A minibinder against a nuclear transport factor 2 family protein

The surface covered by the binder combined several strands, a helix and neighbouring loops, and mixed aromatic with charged side chains. It belonged to a nuclear transport factor 2 family protein from a Flavobacteriaceae bacterium.

Target sequence: MSGGISAQGEPKEEIKKVIQHFFNGLQTGDTISIKETLADKVVLQTAFNKEGESILRTDDFDKFLNAIGSKTPEDIWVEKLLSYTIQVDGNMANVWTPYEFYYNNKFSHCGVNSFQLFHNGEAWKIIYLMDTRRKEDCKTE

Starting binder sequence: VSEEFEREYDFFMDLLFSLFALDREYDEFMRRHGLEGNGEAEAIRRRIRRAIRAVRLLLINEFGVRF

Modelled complex:
Amino acid sequence: MSGGISAQGEPKEEIKKVIQHFFNGLQTGDTISIKETLADKVVLQTAFNKEGESILRTDDFDKFLNAIGSKTPEDIWVEKLLSYTIQVDGNMANVWTPYEFYYNNKFSHCGVNSFQLFHNGEAWKIIYLMDTRRKEDCKTE
Amino acid sequence: VSEEFEREYDFFMDLLFSLFALDREYDEFMRRHGLEGNGEAEAIRRRIRRAIRAVRLLLINEFGVRF
Repeated sequence: MSGGISAQGEPKEEIKKVIQHFFNGLQTGDTISIKETLADKVVLQTAFNKEGESILRTDDFDKFLNAIGSKTPEDIWVEKLLSYTIQVDGNMANVWTPYEFYYNNKFSHCGVNSFQLFHNGEAWKIIYLMDTRRKEDCKTE
Repeated sequence: VSEEFEREYDFFMDLLFSLFALDREYDEFMRRHGLEGNGEAEAIRRRIRRAIRAVRLLLINEFGVRF
């Protein structure tokens, strides 16, 4: 019997696990888990509209991690990923995930996450994340 | 909303991190004085955390912050 299933058996399944691990870390406040999914340099951005203006924000990475690490059990965050669309070309991948975000059991916003990933020879790492967000017209899948 | 937006963002981010520091300092104060589990001390800490939650929610909803 061949070894069958390896850690590299399907790049898309491995990549999906990286995305899941990232959001599990974000939801639990586990900055170690989050950093395991990230490249040494990563860009985190959010695009949205406010009062008719198109806005693109870039997170300060250290502030992002510190705020996640300051999460308490009273902060119940759920990012519900509705679907995954994954494209792989060699050591590059992207992931498109429509989502809904809930804060303390109440709907907060929805949008899409767009990831870029790079395989460093050992693991897939997130090098870029941009999300959109809005309060209406959420995608269903 | 460009300069005003950035000033408001900076203000609420600074406020959020000041509240993180306050919560940490208050927790240390509670430990130094044996106040873990004290009803009044714990109630004050919950008020600090409620303020943190309000500011996080505002940053998430109005300023596109992911955390």

The 67-residue binder met this surface with two helices and a short C-terminal tail. Each variant was made from the incumbent, the best design so far, and compared with it. All structures and effects described here were computed predictions, and none was measured.

1. As far as predicted binding went, swapping binder Glu62 to Tyr and Phe63 to His was neutral. Tyr62 gave up a salt bridge to target Lys50 and only grazed it and target Phe48. His63 kept the backbone hydrogen bond to target Arg57. New salt bridges elsewhere may have offset the loss. The incumbent stayed.

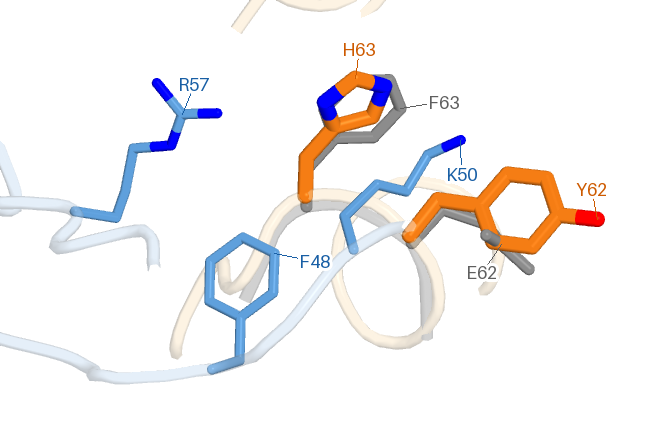
Binder Glu62 to Tyr and Phe63 to His beside target Phe48, Lys50 and Arg57, with old side chains gray, new ones orange and target residues blue. In every panel, a dashed line is a polar contact in that particular model; the text goes by what most predictions agree on, which may be fewer bonds.

2. Grafting Phe20 to Gln and Phe67 to Gln onto the incumbent loosened its predicted grip. Gln20, in the first helix, made hydrogen bonds to target Asn66 and Ser70. In the tail, Gln67 traded packing against target Phe64, Ala67 and Ile68 for Trp77 and Phe101. A polar amide plausibly suited these hydrophobic surroundings poorly, though neither swap was tested alone. Both were dropped.

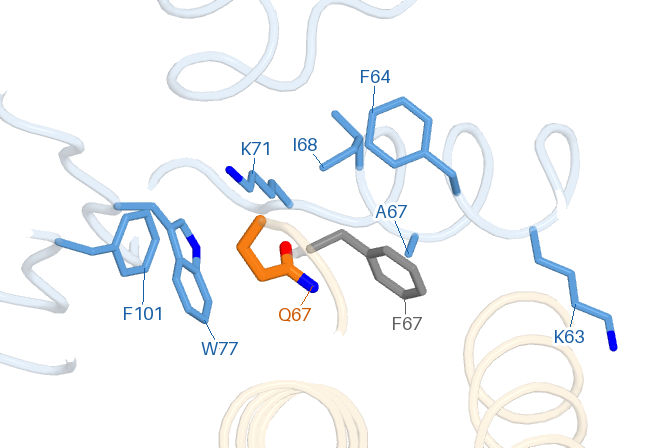
Binder Phe67 to Gln among target Phe64, Ala67, Ile68, Trp77 and Phe101.

3. Swapping binder Phe5 to Glu and Arg53 to Met amounted to a predicted upgrade. Phe5 had lain against target Phe48, Lys50 and Ile55; Glu5 formed salt bridges with target Lys50 and Arg57, while binder Glu62 lost its own to Lys50. Met53 packed against target Tyr103, as the arginine had. Better charge matching may have helped, but the credit belonged to the pair. This variant became the incumbent.

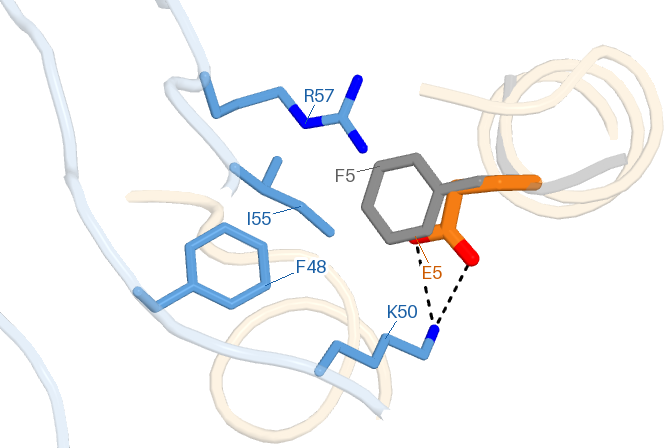
Binder Phe5 to Glu beside target Phe48, Lys50, Ile55 and Arg57.

4. With binder Asn61 to Asp, the predicted hold on the target was essentially unchanged. Simple contact with target Lys135 became a salt bridge, while binder Ile60 lost its packing against target Tyr103. An ion pair can yield little when it must compete with water. The swap was not retained.

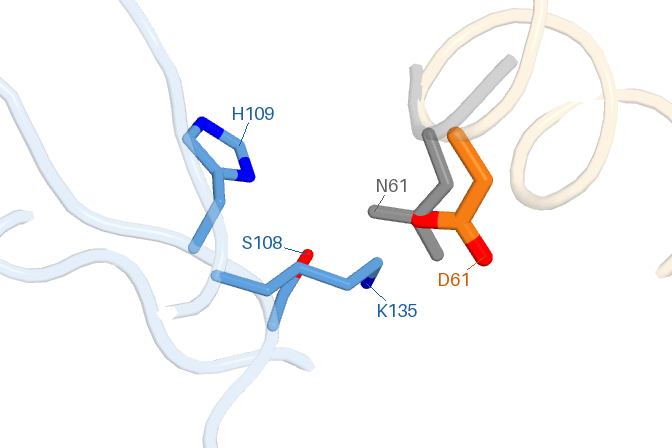
Binder Asn61 to Asp near target Ser108, His109 and Lys135.

5. Binder Phe20 to Ser, Phe63 to Gly and Gly64 to Phe came together, and predicted binding deteriorated. Ser20 scarcely reached target Ser70, and Gly63 preserved the backbone bond to target Arg57. The new Phe64 leaned on that arginine but lacked the glycine's backbone bond to target Thr46. Binder Glu5 also lost target Lys50. Blame could not be apportioned, and the incumbent stood.

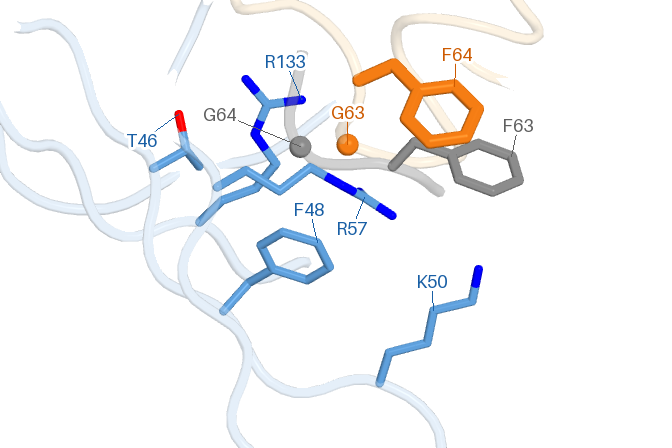
Binder Phe63 to Gly and Gly64 to Phe near target Thr46, Phe48, Lys50, Arg57 and Arg133.

6. The model suggested that binder Glu5 to Phe with Phe63 to Gly hindered recognition. The restored Phe5 regained its old packing but surrendered the salt bridges to target Lys50 and Arg57. Gly63 kept its backbone bond, although glycine may have loosened the end of the second helix. Either swap could have been responsible, and neither was kept.

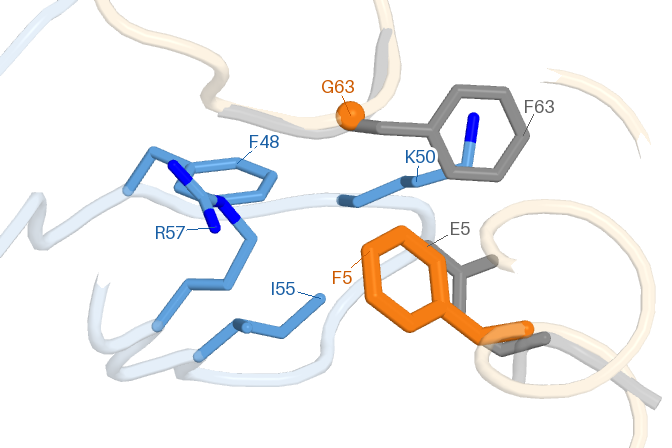
Binder Glu5 to Phe and Phe63 to Gly beside target Phe48, Lys50, Ile55 and Arg57.

7. For predicted binding, binder Gly64 to Phe alone was detrimental. The ring packed against target Phe48, His109, Arg133 and Lys135, and the backbone bonded to target Arg57 instead of Thr46. Binder Ile60 lost its backbone bond to target Arg133. Glycine probably allowed a close fit at the start of the tail that added bulk disturbed, and it was retained.

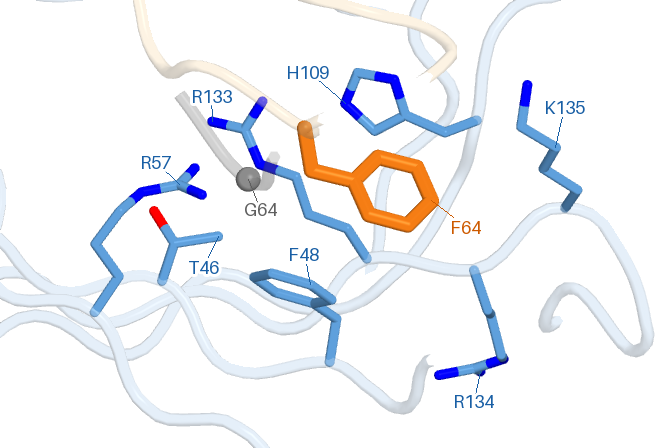
Binder Gly64 to Phe among target Thr46, Phe48, Arg57, His109, Arg133 and Lys135.

8. Introducing Phe17 to Tyr into the incumbent's first helix weakened its predicted grip. The ring still packed against target Lys63 and Asn66, and the hydroxyl added a hydrogen bond to the Lys63 backbone. These contacts did not explain the decline. Phe17 stayed.

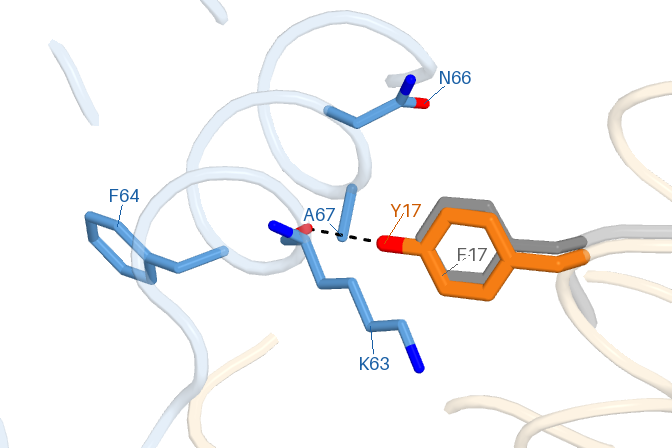
Binder Phe17 to Tyr beside target Lys63, Phe64, Asn66 and Ala67.

9. Binder Arg50 to Leu could be regarded as neutral for predicted binding. Neither side chain at this position in the second helix made a lasting contact with the target, which probably explained the indifference. The incumbent remained.

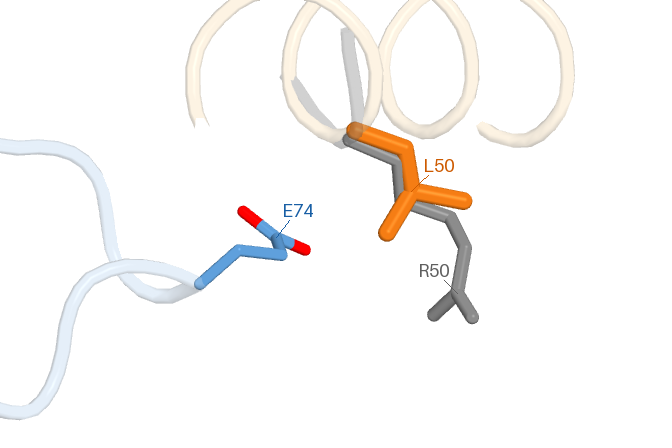
Binder Arg50 to Leu, shown with target Glu74.

10. With binder Asp23 to Asn, Leu58 to Ile and Asn61 to Asp, the predicted hold tightened. Asn23 just brushed target Thr72, Ile58 stayed clear of the target like the leucine before it, and Asp61 again paired with target Lys135. Binder Arg66 gained a salt bridge to target Asp59. Since Asp61 alone had been neutral, the gain apparently needed at least one of its companions. All three were carried forward.

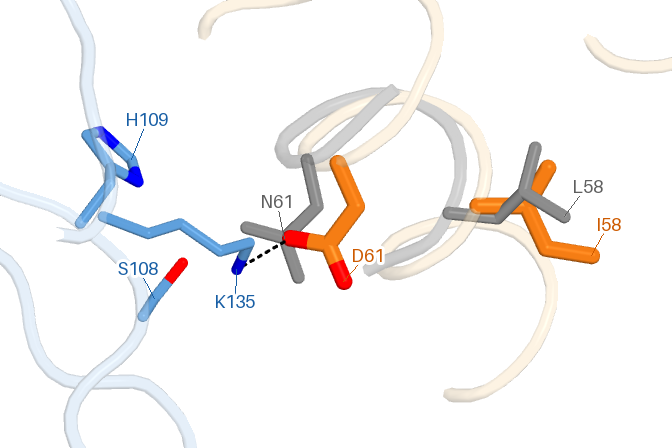
Binder Asn61 to Asp and Leu58 to Ile, shown with target Ser108, His109 and Lys135.

11. Binder Phe17 to Tyr was combined with Arg56 to Leu, and predicted binding fell sharply. Tyr17 packed only against target Asn66. Leu56 still touched target Trp77 and Tyr103, but lost the arginine's salt bridge to target Asp75 and its hydrogen bond to the target Ala67 backbone. Tyr17 alone had cost less in an earlier incumbent, suggesting that these polar links mattered. Both swaps were discarded.

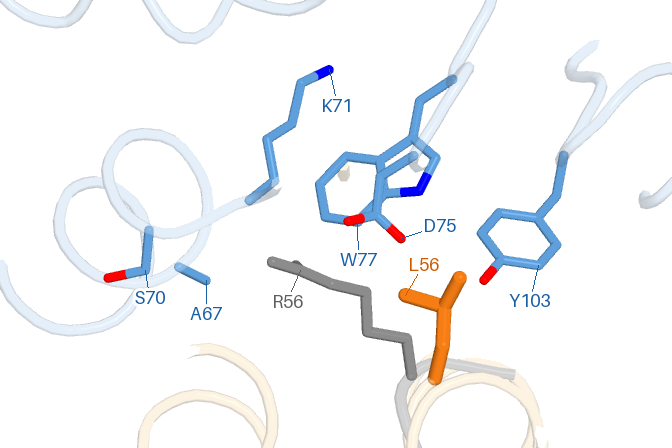
Binder Arg56 to Leu among target Ala67, Ser70, Asp75, Trp77 and Tyr103.

12. According to the model, binder Phe20 to Ser enhanced recognition. A ring resting on target Ala67 and Ser70 gave way to a hydroxyl bonded to Ser70. Binder Leu16 and Phe17 now packed against target Ala67, and binder Asp10 paired with target Lys63. The smaller residue perhaps let the first helix settle closer, a benefit that the other swaps in variant 5 may have masked. This became the incumbent.

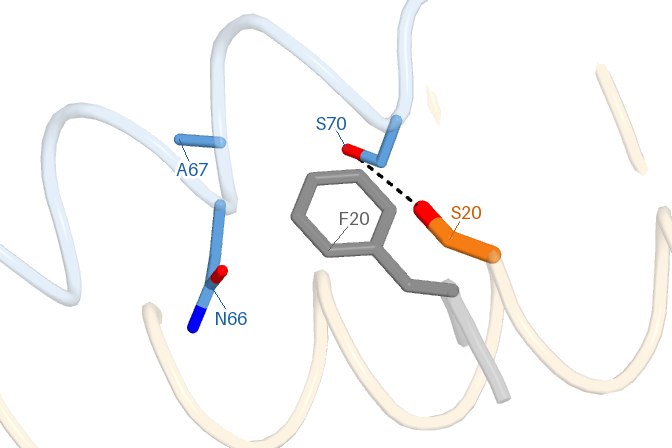
Binder Phe20 to Ser beside target Asn66, Ala67 and Ser70.

13. In terms of predicted binding, binder Arg49 to Leu with Arg66 to His was detrimental. Leu49 kept target Thr72 and Glu74 but lost Pro73. His66 made hydrogen bonds to target Thr46, Asp59 and Asp131, whereas arginine had formed salt bridges with both aspartates. A shorter, mostly uncharged side chain probably served this acidic pair less well, although its effect was not isolated. The incumbent stood.

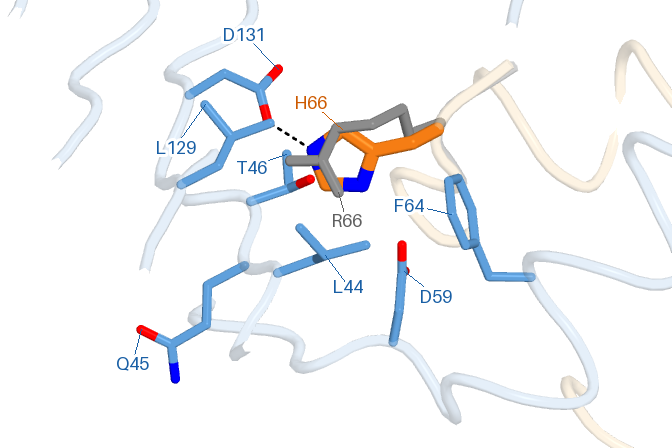
Binder Arg66 to His among target Thr46, Asp59, Phe64, Leu129 and Asp131.

14. Grafting Phe63 to Tyr onto the incumbent left its predicted grip about the same. The backbone bond to target Arg57 persisted, as it had with histidine and glycine, so that contact evidently needed no particular side chain. Phe63 was kept.

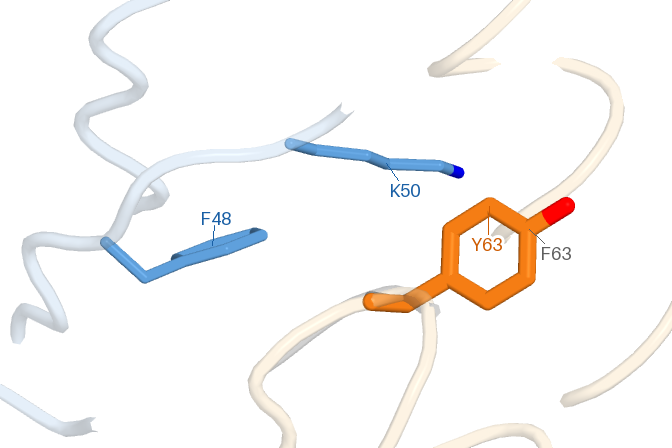
Binder Phe63 to Tyr near target Phe48 and Lys50.

15. Binder Arg56 to Lys, Glu62 to Phe and Arg66 to Ile together amounted to a large predicted downgrade. Lys56 retained target Asp75 and Ser70 but lost Tyr103 and the Ala67 backbone. Phe62 forfeited both polar links to target Lys50. Ile66 touched only target Phe64, leaving both aspartates without their binder partner. That loss was a likely contributor, but the swaps were not separated, and none was retained.

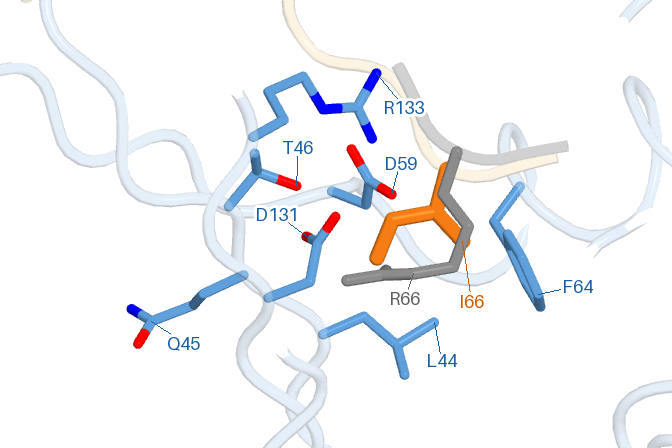
Binder Arg66 to Ile among target Gln45, Thr46, Asp59, Phe64 and Asp131.

16. With binder Tyr9 to Arg, the predicted hold loosened. Tyrosine had packed against target Arg57; its replacement brought a like charge close to that residue, and binder Gly64 lost its backbone bond to target Thr46. Repulsion was the probable cause. Tyr9 stayed.

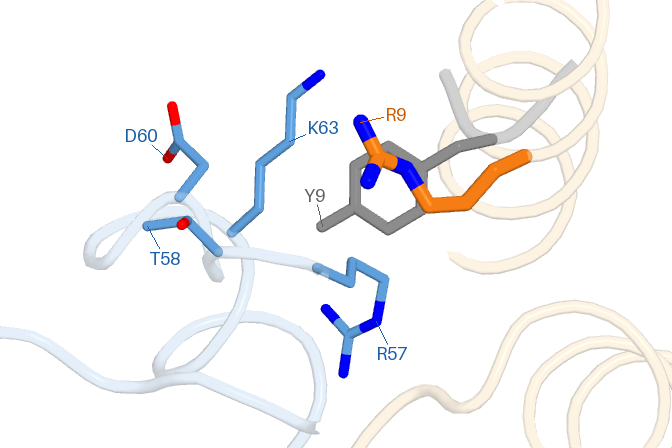
Binder Tyr9 to Arg near target Arg57, Thr58, Asp60 and Lys63.

The best design overall was variant 12, carrying Glu5, Ser20, Asn23, Met53, Ile58 and Asp61. Its predicted binding was far better than that of the starting design, and its interface was modelled with confidence.

Final binder sequence: VSEEEEREYDFFMDLLFSLSALNREYDEFMRRHGLEGNGEAEAIRRRIRRAIMAVRLILIDEFGVRF

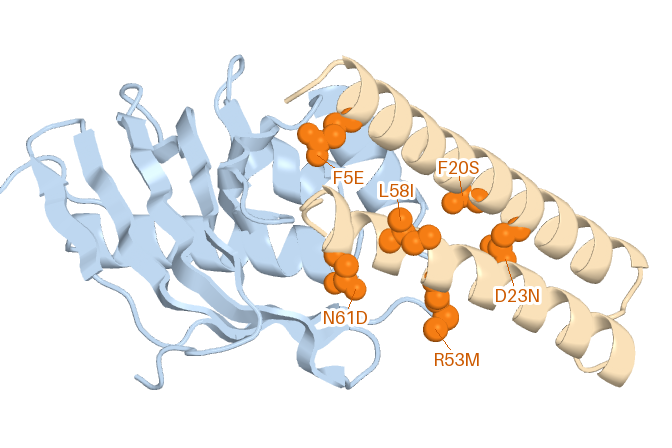
The whole final complex, with the target pale blue, the binder pale orange and side chains that differ from the start as orange spheres.

The predictions favored arginine at binder positions 56 and 66, the first reaching target Asp75 and the backbone of Ala67 and Ser70, the second bridging target Asp59 and Asp131. They also favored hydrophobic packing by binder Phe67 against target Ala67, Ile68 and Trp77, and by binder Met53 and Leu57 against target Tyr103. Acids at binder positions 5, 10, 61 and 62 faced the target's lysines, though single salt bridges did not always matter. Support for these choices came from combined swaps or modelled contacts.

Single swaps gave firmer guidance. The predictions favored a small hydroxyl at binder position 20, phenylalanine at 17, tyrosine at 9, and glycine at 64, within a stretch whose backbone bonded to target Thr46, Arg57 and Arg133. Binder positions 50 and 63 tolerated leucine and tyrosine, respectively. The features to avoid were a bulky ring at 64, an added hydroxyl at 17, a positive charge at 9 and, probably, the removal of arginine from 56 or 66.